# Side-chain edits at the interface between a minibinder and streptothricin hydrolase

The target is streptothricin hydrolase from Pseudomonadota, possibly a single domain of it, and the binder is a helical protein of 81 residues. All structures and outcomes here are computed, with each design judged by its predicted interface and none by an assay.

Target sequence: MSRTALLVIDPQYDYFDNGKFPLWNADNTLNEIVSAIHAAKEQDAAVVLVQHVSDEESPFFVADTQGVKLHQAILDAAPDAPIVTKEHADAFQDTNLTELLNDLEVDRLVVCGMMTQNCVTHTAISDDADPYQVSILSDACTTREELLHLIALDAIKTKVKFTDLKYAFERPN

Starting design: DEEEEEFFEELEEALEELKEEKGEEKFDKMTDRHYDIMFEAAYVKYMANGGKLESEDEIYDILEEVFDQILEYYDELYEKQ

Predicted starting complex, target first:
């Protein structure tokens, strides 16, 4: 059977208040992601969490720090979700994401998270995402500033579909 | 990576050409943060085009488009006050 997966990209503490790289609109985006997780679970869509881990020379997401940890609200909303660890912007690159999605029998991806122009974009337009019908849940994405968020969405609008929480998980399944 | 570094080097050259064409006074209100946003926005447009540009004219066109978007955003902010 075909199935949808919600990919939750990098909702990690360095992107929030008191982190090393706090983002615009981060708390509202976190709430939208939590709502998306609940909506996905109600429609029997899979939830996959993605966690970026950087080396010791990086300005944030350094391994074994508080900042690299996934936000507790995400873990509370998706306690059984698998976690994919990545070192590149593209969540498919050098990870087990493709194998995991195949095991879950997924053919649709709904992507959300942080940052809009970076990990979200690189994952959504990845060649490795070609087998899937890809949508971005734009209200559940954010970055450093609103202008950059809007420019990023506009730049890729011919490559991917955008969706919202009302329609993201609507399927006959 | 090496292709990313080359893009930003060409983008800096394009910025100097843009300043000569538009007039440096249009850049007087821009801060380091505005330039960082402009360059990152140009990079996402480059990636959306497949990460491959055929000429310096294409890099200049991307930068000019982003610059116009940044100017429009600031004009809107000032008018709202």
């Amino acid at each position: 059977m075909s199935r949808t997966a919600l990919l939750v990209i990098d909702p990690q503490y360095d992107y929030f208040d008191n982190g090393k790289f706090p983002l615009w609109n981060a708390d509202n985006t976190l709430n939208e992601i939590v709502s998306a997780i609940h909506a996905a679970k109600e429609q029997d869509a899979a939830v996959v969490l993605v966690q970026h881990v950087s080396d010791e020379e990086s300005p944030f997401f350094v391994a074994d720090t508080q900042g690299v940890k996934l936000h507790q609200a995400i873990l509370d909303a998706a306690p059984d979700a698998p976690i994919v660890t990545k070192e590149h912007a593209d969540a498919f690159q050098d990870t087990n994401l493709t194998e995991l999605l195949n095991d879950l029998e997924v053919d649709r991806l709904v992507v959300c998270g942080m940052m809009t122009q970076n990990c979200v974009t690189h994952t959504a337009i990845s060649d490795d995402a070609d087998p899937y019908q890809v949508s971005i849940l734009s209200d559940a994405c954010t970055t450093r500033e609103e202008l950059l968020h809007l420019i990023a969405l506009d730049a890729i609008k011919t490559k991917v579909k955008f969706t919202d929480l009302k329609y993201a998980f609507e399927r006959p399944n | 990576d090496e292709e990313e570094e080359e893009f930003f080097e060409e983008l800096e050259e394009a910025l100097e050409e843009l300043k000569e064409e538009k007039g440096e006074e249009k850049f007087d209100k821009m801060t380091d943060r505005h330039y960082d946003i402009m360059f990152e926005a140009a990079y996402v447009k480059y990636m959306a085009n497949g990460g491959k540009l055929e000429s310096e004219d294409e890099i200049y066109d991307i930068l000019e488009e982003v610059f116009d978007q940044i100017l429009e955003y600031y004009d809107e902010l000032y008018e709202k006050q």

Residues numbered up to 81 belong to the binder, and those above 100 to the target. The starting design lays helices 3 and 4 against a mostly helical surface. On helix 3, R33 forms a salt bridge with E145, which I37 also touches. E40 pairs with R144, hydrogen-bonds to Q117 and rests against Q117 and L148. Further along, A41 meets I151, V44 meets Q117 and A152, and M47 meets H122. A48 lies against A155, and a backbone hydrogen bond links it to K159. From helix 4, Q69 contacts I151 and Y73 contacts L147.

Each design is made from, and compared with, the best one so far, called the parent.

## The center, around Q117, L148 and I151

When I to L at position 37, E to F at 40, Q to F at 69 and I to V at 70 are introduced into the parent, predicted binding is greatly weakened. No reliable pose emerges, so the new contacts are unknown. Phenylalanine cannot reproduce the polar bonds from E40 to R144 and Q117, a plausible cause, though the other edits may contribute.

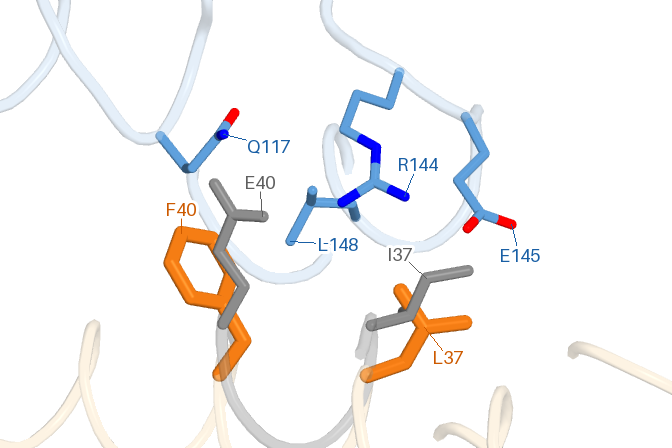
E to F at position 40 and I to L at 37 near target Q117, R144, E145 and L148, with old side chains gray, new ones orange and target residues blue. Throughout, dashed lines are the polar contacts of just the one model drawn; some don't hold up in repeat predictions, and the text doesn't count them.

Predicted affinity after A to M at position 41, Q to V at 69 and Y to K at 73 is sharply reduced. The complex cannot be modelled with confidence. The edits reshape the side chains facing I151 and put a charge where a ring lay against L147, which may disrupt packing on this nonpolar patch.

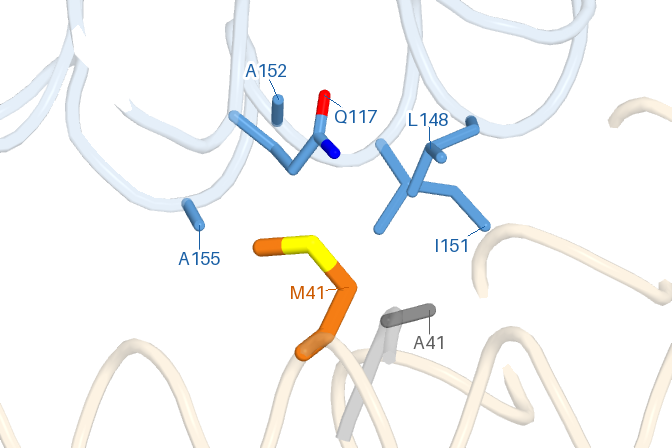
A to M at position 41, with target Q117, L148, I151, A152 and A155.

The binder is changed by I to V at position 37, E to R at 40, A to S at 41 and A to L at 48. What follows for modelled binding is severe impairment, again without a dependable pose. In the parent's arrangement, R40 would face the like charge of R144, and L48 would add bulk beside A155.

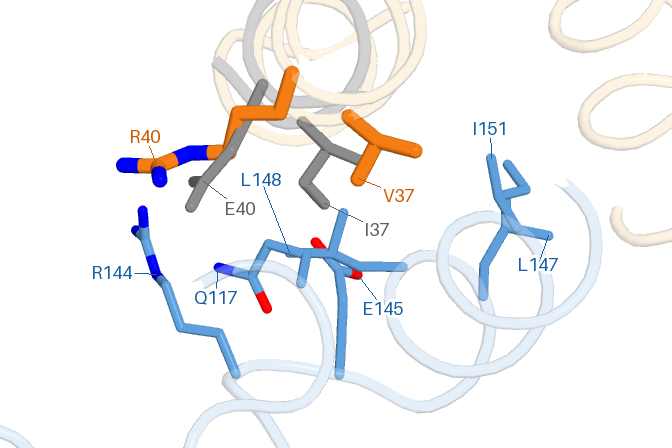
E to R at position 40 and I to V at 37, with target Q117, R144, E145, L147, L148 and I151.

Introduced together, E to Q at position 40, A to M at 41, A to G at 48 and I to L at 70 strongly impair predicted binding. Q40 keeps L148 but loses Q117 and R144, and D36 pairs with R144 instead. M41 reaches L147, L148 and I151, while Q69 loses I151. G48 only grazes A155 and K159, and position 70 stays marginal. The added methionine packing apparently does not offset the losses.

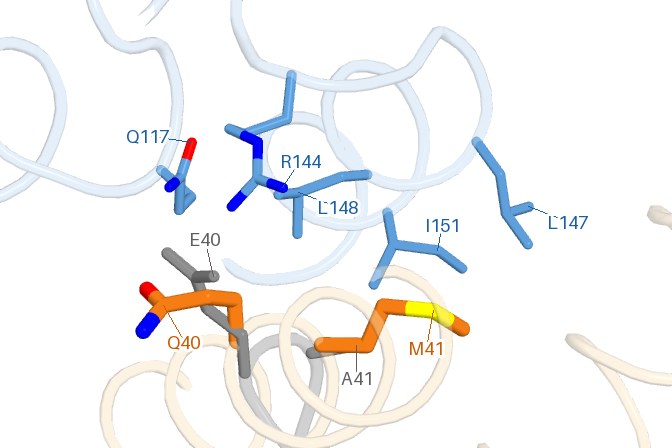
E to Q at position 40 and A to M at 41, with target Q117, R144, L147, L148 and I151.

## The flanks, at R144 and A155

When the parent receives E to D at position 21, D to E at 36, E to D at 56 and Q to M at 69, computed binding is weakened. M69 keeps I151 and adds D154, and the other edited residues make no stable contact. V44 and K45 settle against A155, but V44 leaves A152 and A48 leaves A155. E40 also loses its salt bridge, and R33 comes near the like-charged R144. These shifts may outweigh the new packing.

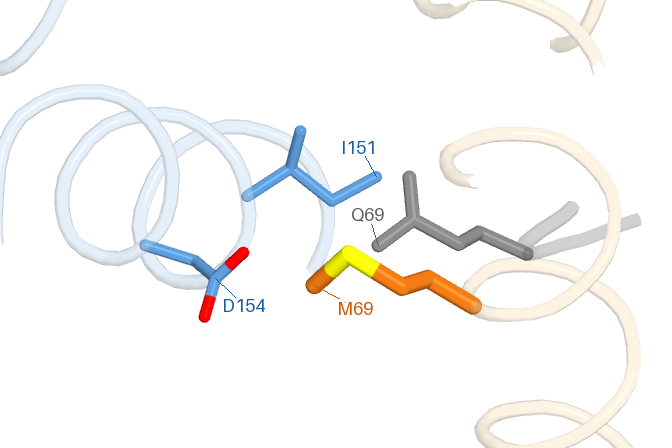
Q to M at position 69, with target I151 and D154.

Expected affinity after R to L at position 33, A to M at 48 and Y to H at 73 is much lower. The binder has no well-defined placement. Leucine cannot pair with E145, methionine may crowd A155, and histidine offers L147 a smaller, more polar ring. These effects cannot be separated.

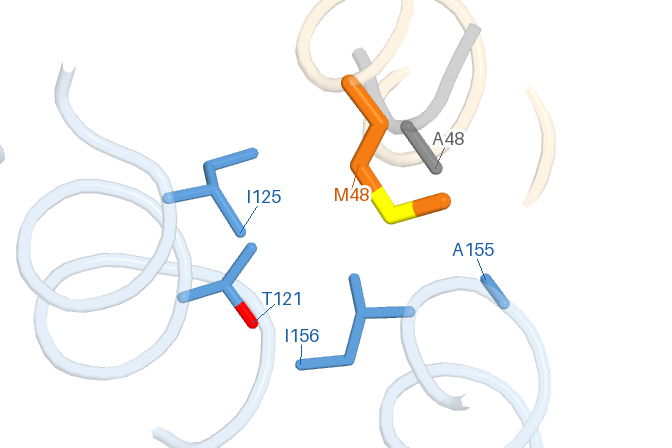
A to M at position 48, laid onto the parent's pose, with target T121, I125, A155 and I156.

The next design carries E to S at position 40, A to M at 48, I to F at 70 and Y to E at 73. The result is a large loss of predicted binding, with an uncertain pose. Serine is short and uncharged, an unlikely partner for R144, and glutamate is a poor match for L147.

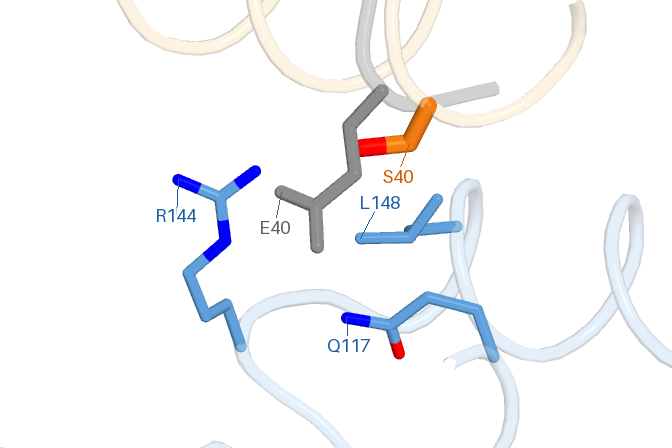
E to S at position 40, laid onto the parent's pose, with target Q117, R144 and L148.

In this binder, E to K at position 40 with Q to I at 69 greatly impairs modelled binding. No trustworthy pose is found. Lysine, like arginine earlier, reverses the charge facing R144, although a contribution from the branched I69 cannot be excluded.

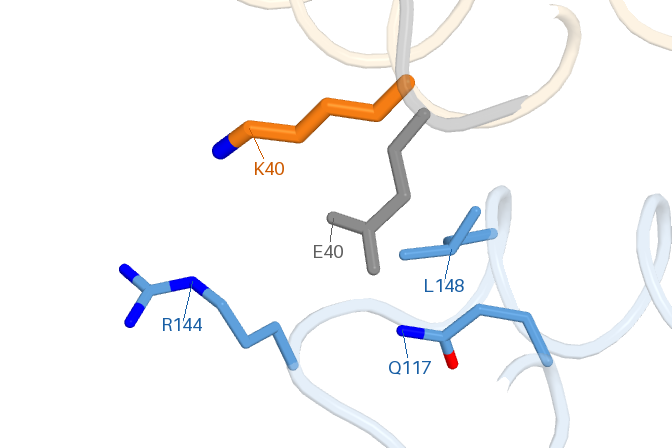
E to K at position 40, with target Q117, R144 and L148.

## The H122 and D154 side

When K to F at position 45, M to L at 47, N to K at 49 and E to R at 65 are introduced, predicted binding is improved. F45 rests on A155, which lysine only brushed, and L47 retains H122. R65 forms a salt bridge with D154, though it lies near K157, and K49 makes no lasting contact. I37 gains L147, V44 gains A155, and A48 trades A155 and K159 for I156. The new ring and charge pair are likely contributors, but neither is tested alone. This design becomes the parent.

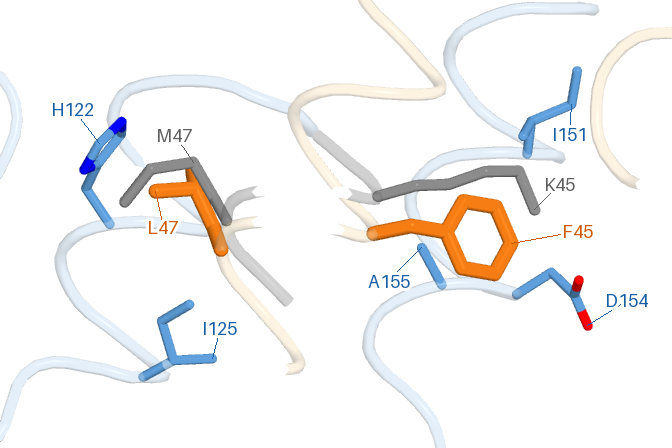
K to F at position 45 and M to L at 47, with target H122, I125, I151, D154 and A155.

Computed affinity after A to G at position 41, Q to M at 69 and L to I at 71 is improved. G41 has only light contact with L148 and I151, and I71 stays off the target. M69 keeps I151 and packs against D154, where glutamine made a hydrogen bond in the parent. F45 gains D154 and Y73 gains L150, so glycine may let the helices settle closer. M69 also appeared in a design predicted to be weaker, so its value may depend on its neighbors. All three edits are carried forward.

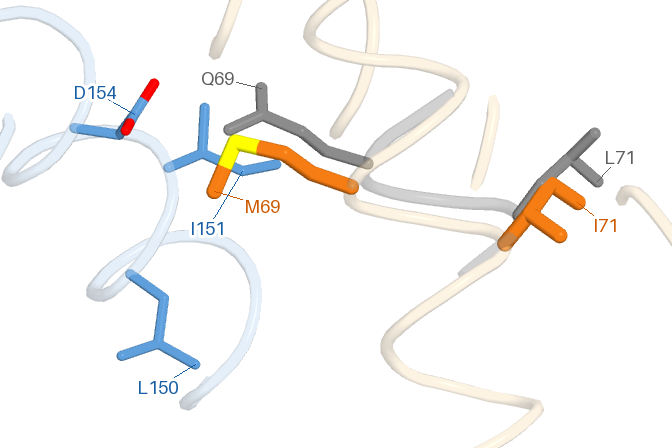
Q to M at position 69 and L to I at 71, with target L150, I151 and D154.

## The R144 to L147 end and outlying positions

The parent is changed by I to E at position 37 and L to W at 47. What follows is a steep fall in predicted binding. Position 37 gives up its packing on E145 and L147 and places a negative charge beside E145, which probably repels it. W47 still meets H122, but A48 exchanges I156 for the backbone bond with K159, so the larger ring may also matter.

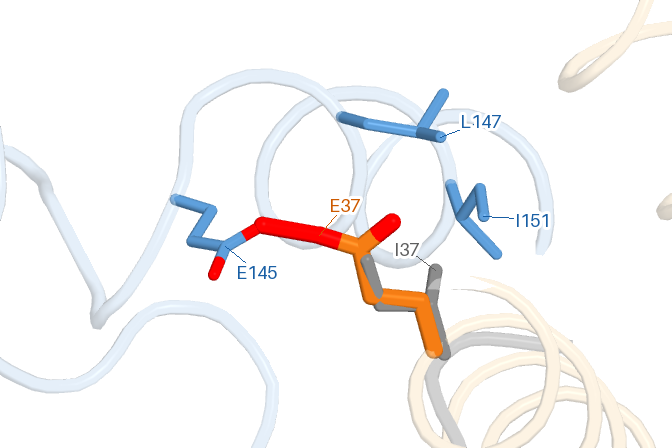
I to E at position 37, with target E145, L147 and I151.

When introduced into the parent, D to S at position 1, E to V at 3 and F to Y at 39 have essentially no effect on modelled binding. None of these positions holds a steady contact before or after, and the edits are not kept.

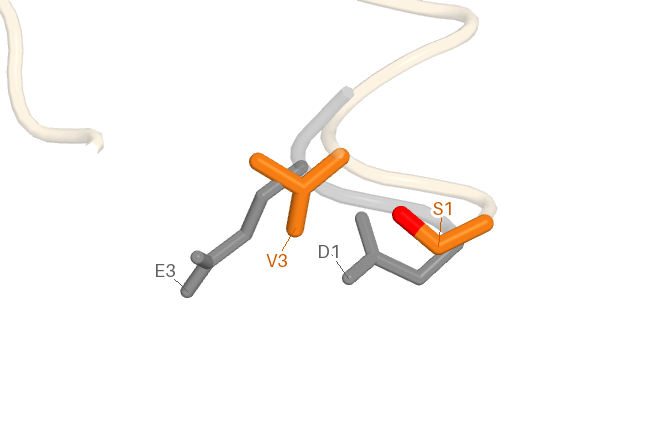
D to S at position 1 and E to V at 3, with no target residue near enough to draw.

When L to A at position 63 and Y to I at 74 are introduced, predicted binding is improved. Y74 only skimmed L147, and neither new residue has a stable target contact, so the contacts do not explain the gain. This design becomes the parent.

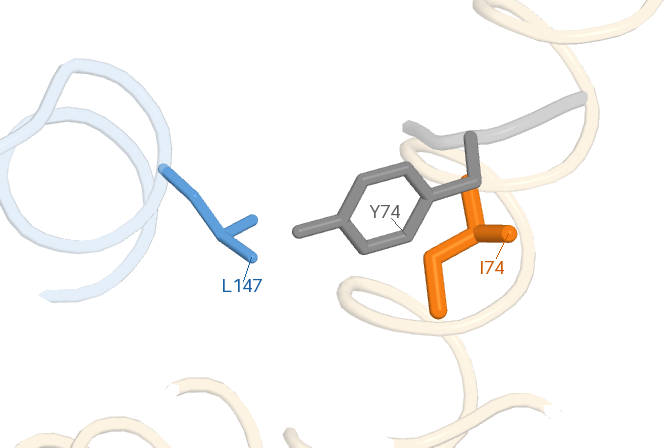
Y to I at position 74, with target L147.

Expected affinity after E to D at position 40 and G to D at 41 is greatly reduced. The binder adopts a different pose. D40 leaves R144 and L148, lies against Q117 and H122, and hydrogen-bonds to N118 and H122. D41 takes over the bonds to Q117 and R144. Keeping those partners through different geometry appears insufficient.

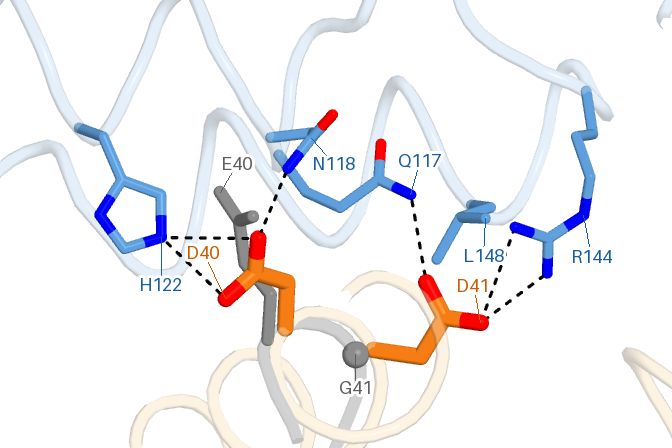
E to D at position 40 and G to D at 41, with the old binder laid onto the new pose beside target Q117, N118, H122, R144 and L148.

The binder is changed by H to I at position 34, R to Y at 65 and Y to I at 73. The consequence for computed binding is severe impairment. Position 34 remains marginal, and Y65 reduces the D154 salt bridge to a hydrogen bond. I73 keeps L147 and L150 but loses the tyrosine's packing and hydrogen bond with E146. Elsewhere, R33 gains R144, I37 gains E145 and I70 gains I151, while V66 loses I151 and E40 no longer packs against Q117. The weakened polar contacts of helix 4 are a likely cause.

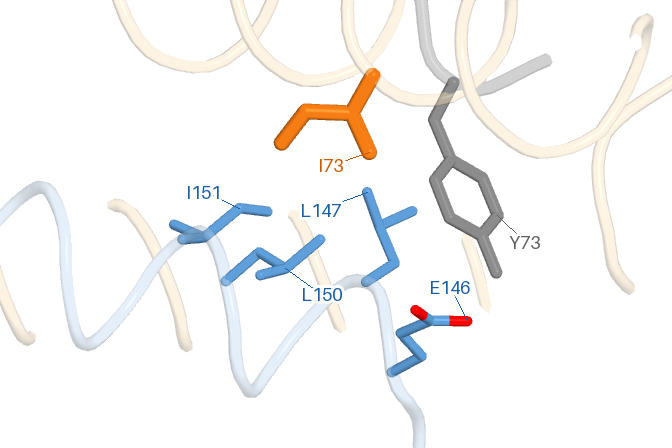
Y to I at position 73, with target E146, L147, L150 and I151.

## The interface as a whole

The best design carries G41, F45, L47, K49, A63, R65, M69, I71 and I74. Its interface is confidently modelled, and its predicted binding is far better than that of the starting design.

Final design: DEEEEEFFEELEEALEELKEEKGEEKFDKMTDRHYDIMFEGAYVFYLAKGGKLESEDEIYDIAERVFDMIIEYIDELYEKQ

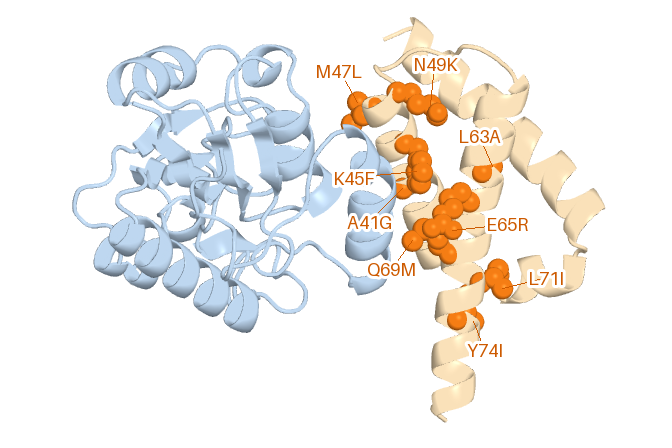
The final complex, with the target pale blue, the binder pale orange and side chains that differ from the start as orange spheres.

Since every design combines edits, preferences at single positions are inferences. The predictions favor a largely nonpolar center: I37 against L147 and L148, V44 against A152 and A155, V66 and M69 on I151, and I70 on L147. F45 covers D154 and A155, and a medium-sized nonpolar residue at 47 meets H122. Small residues suit positions 41 and 48.

Around this center, the predictions favor complementary polar groups: glutamate at 40 for R144 and Q117, arginine at 33 for E145, and arginine at 65 for D154. Tyrosine at 73 both covers L147 and L150 and bonds to E146. Every design that replaces E40 or Y73 is predicted to bind far worse. The changes to avoid are those replacements, a negative charge at 37 or 41, and added bulk at 48.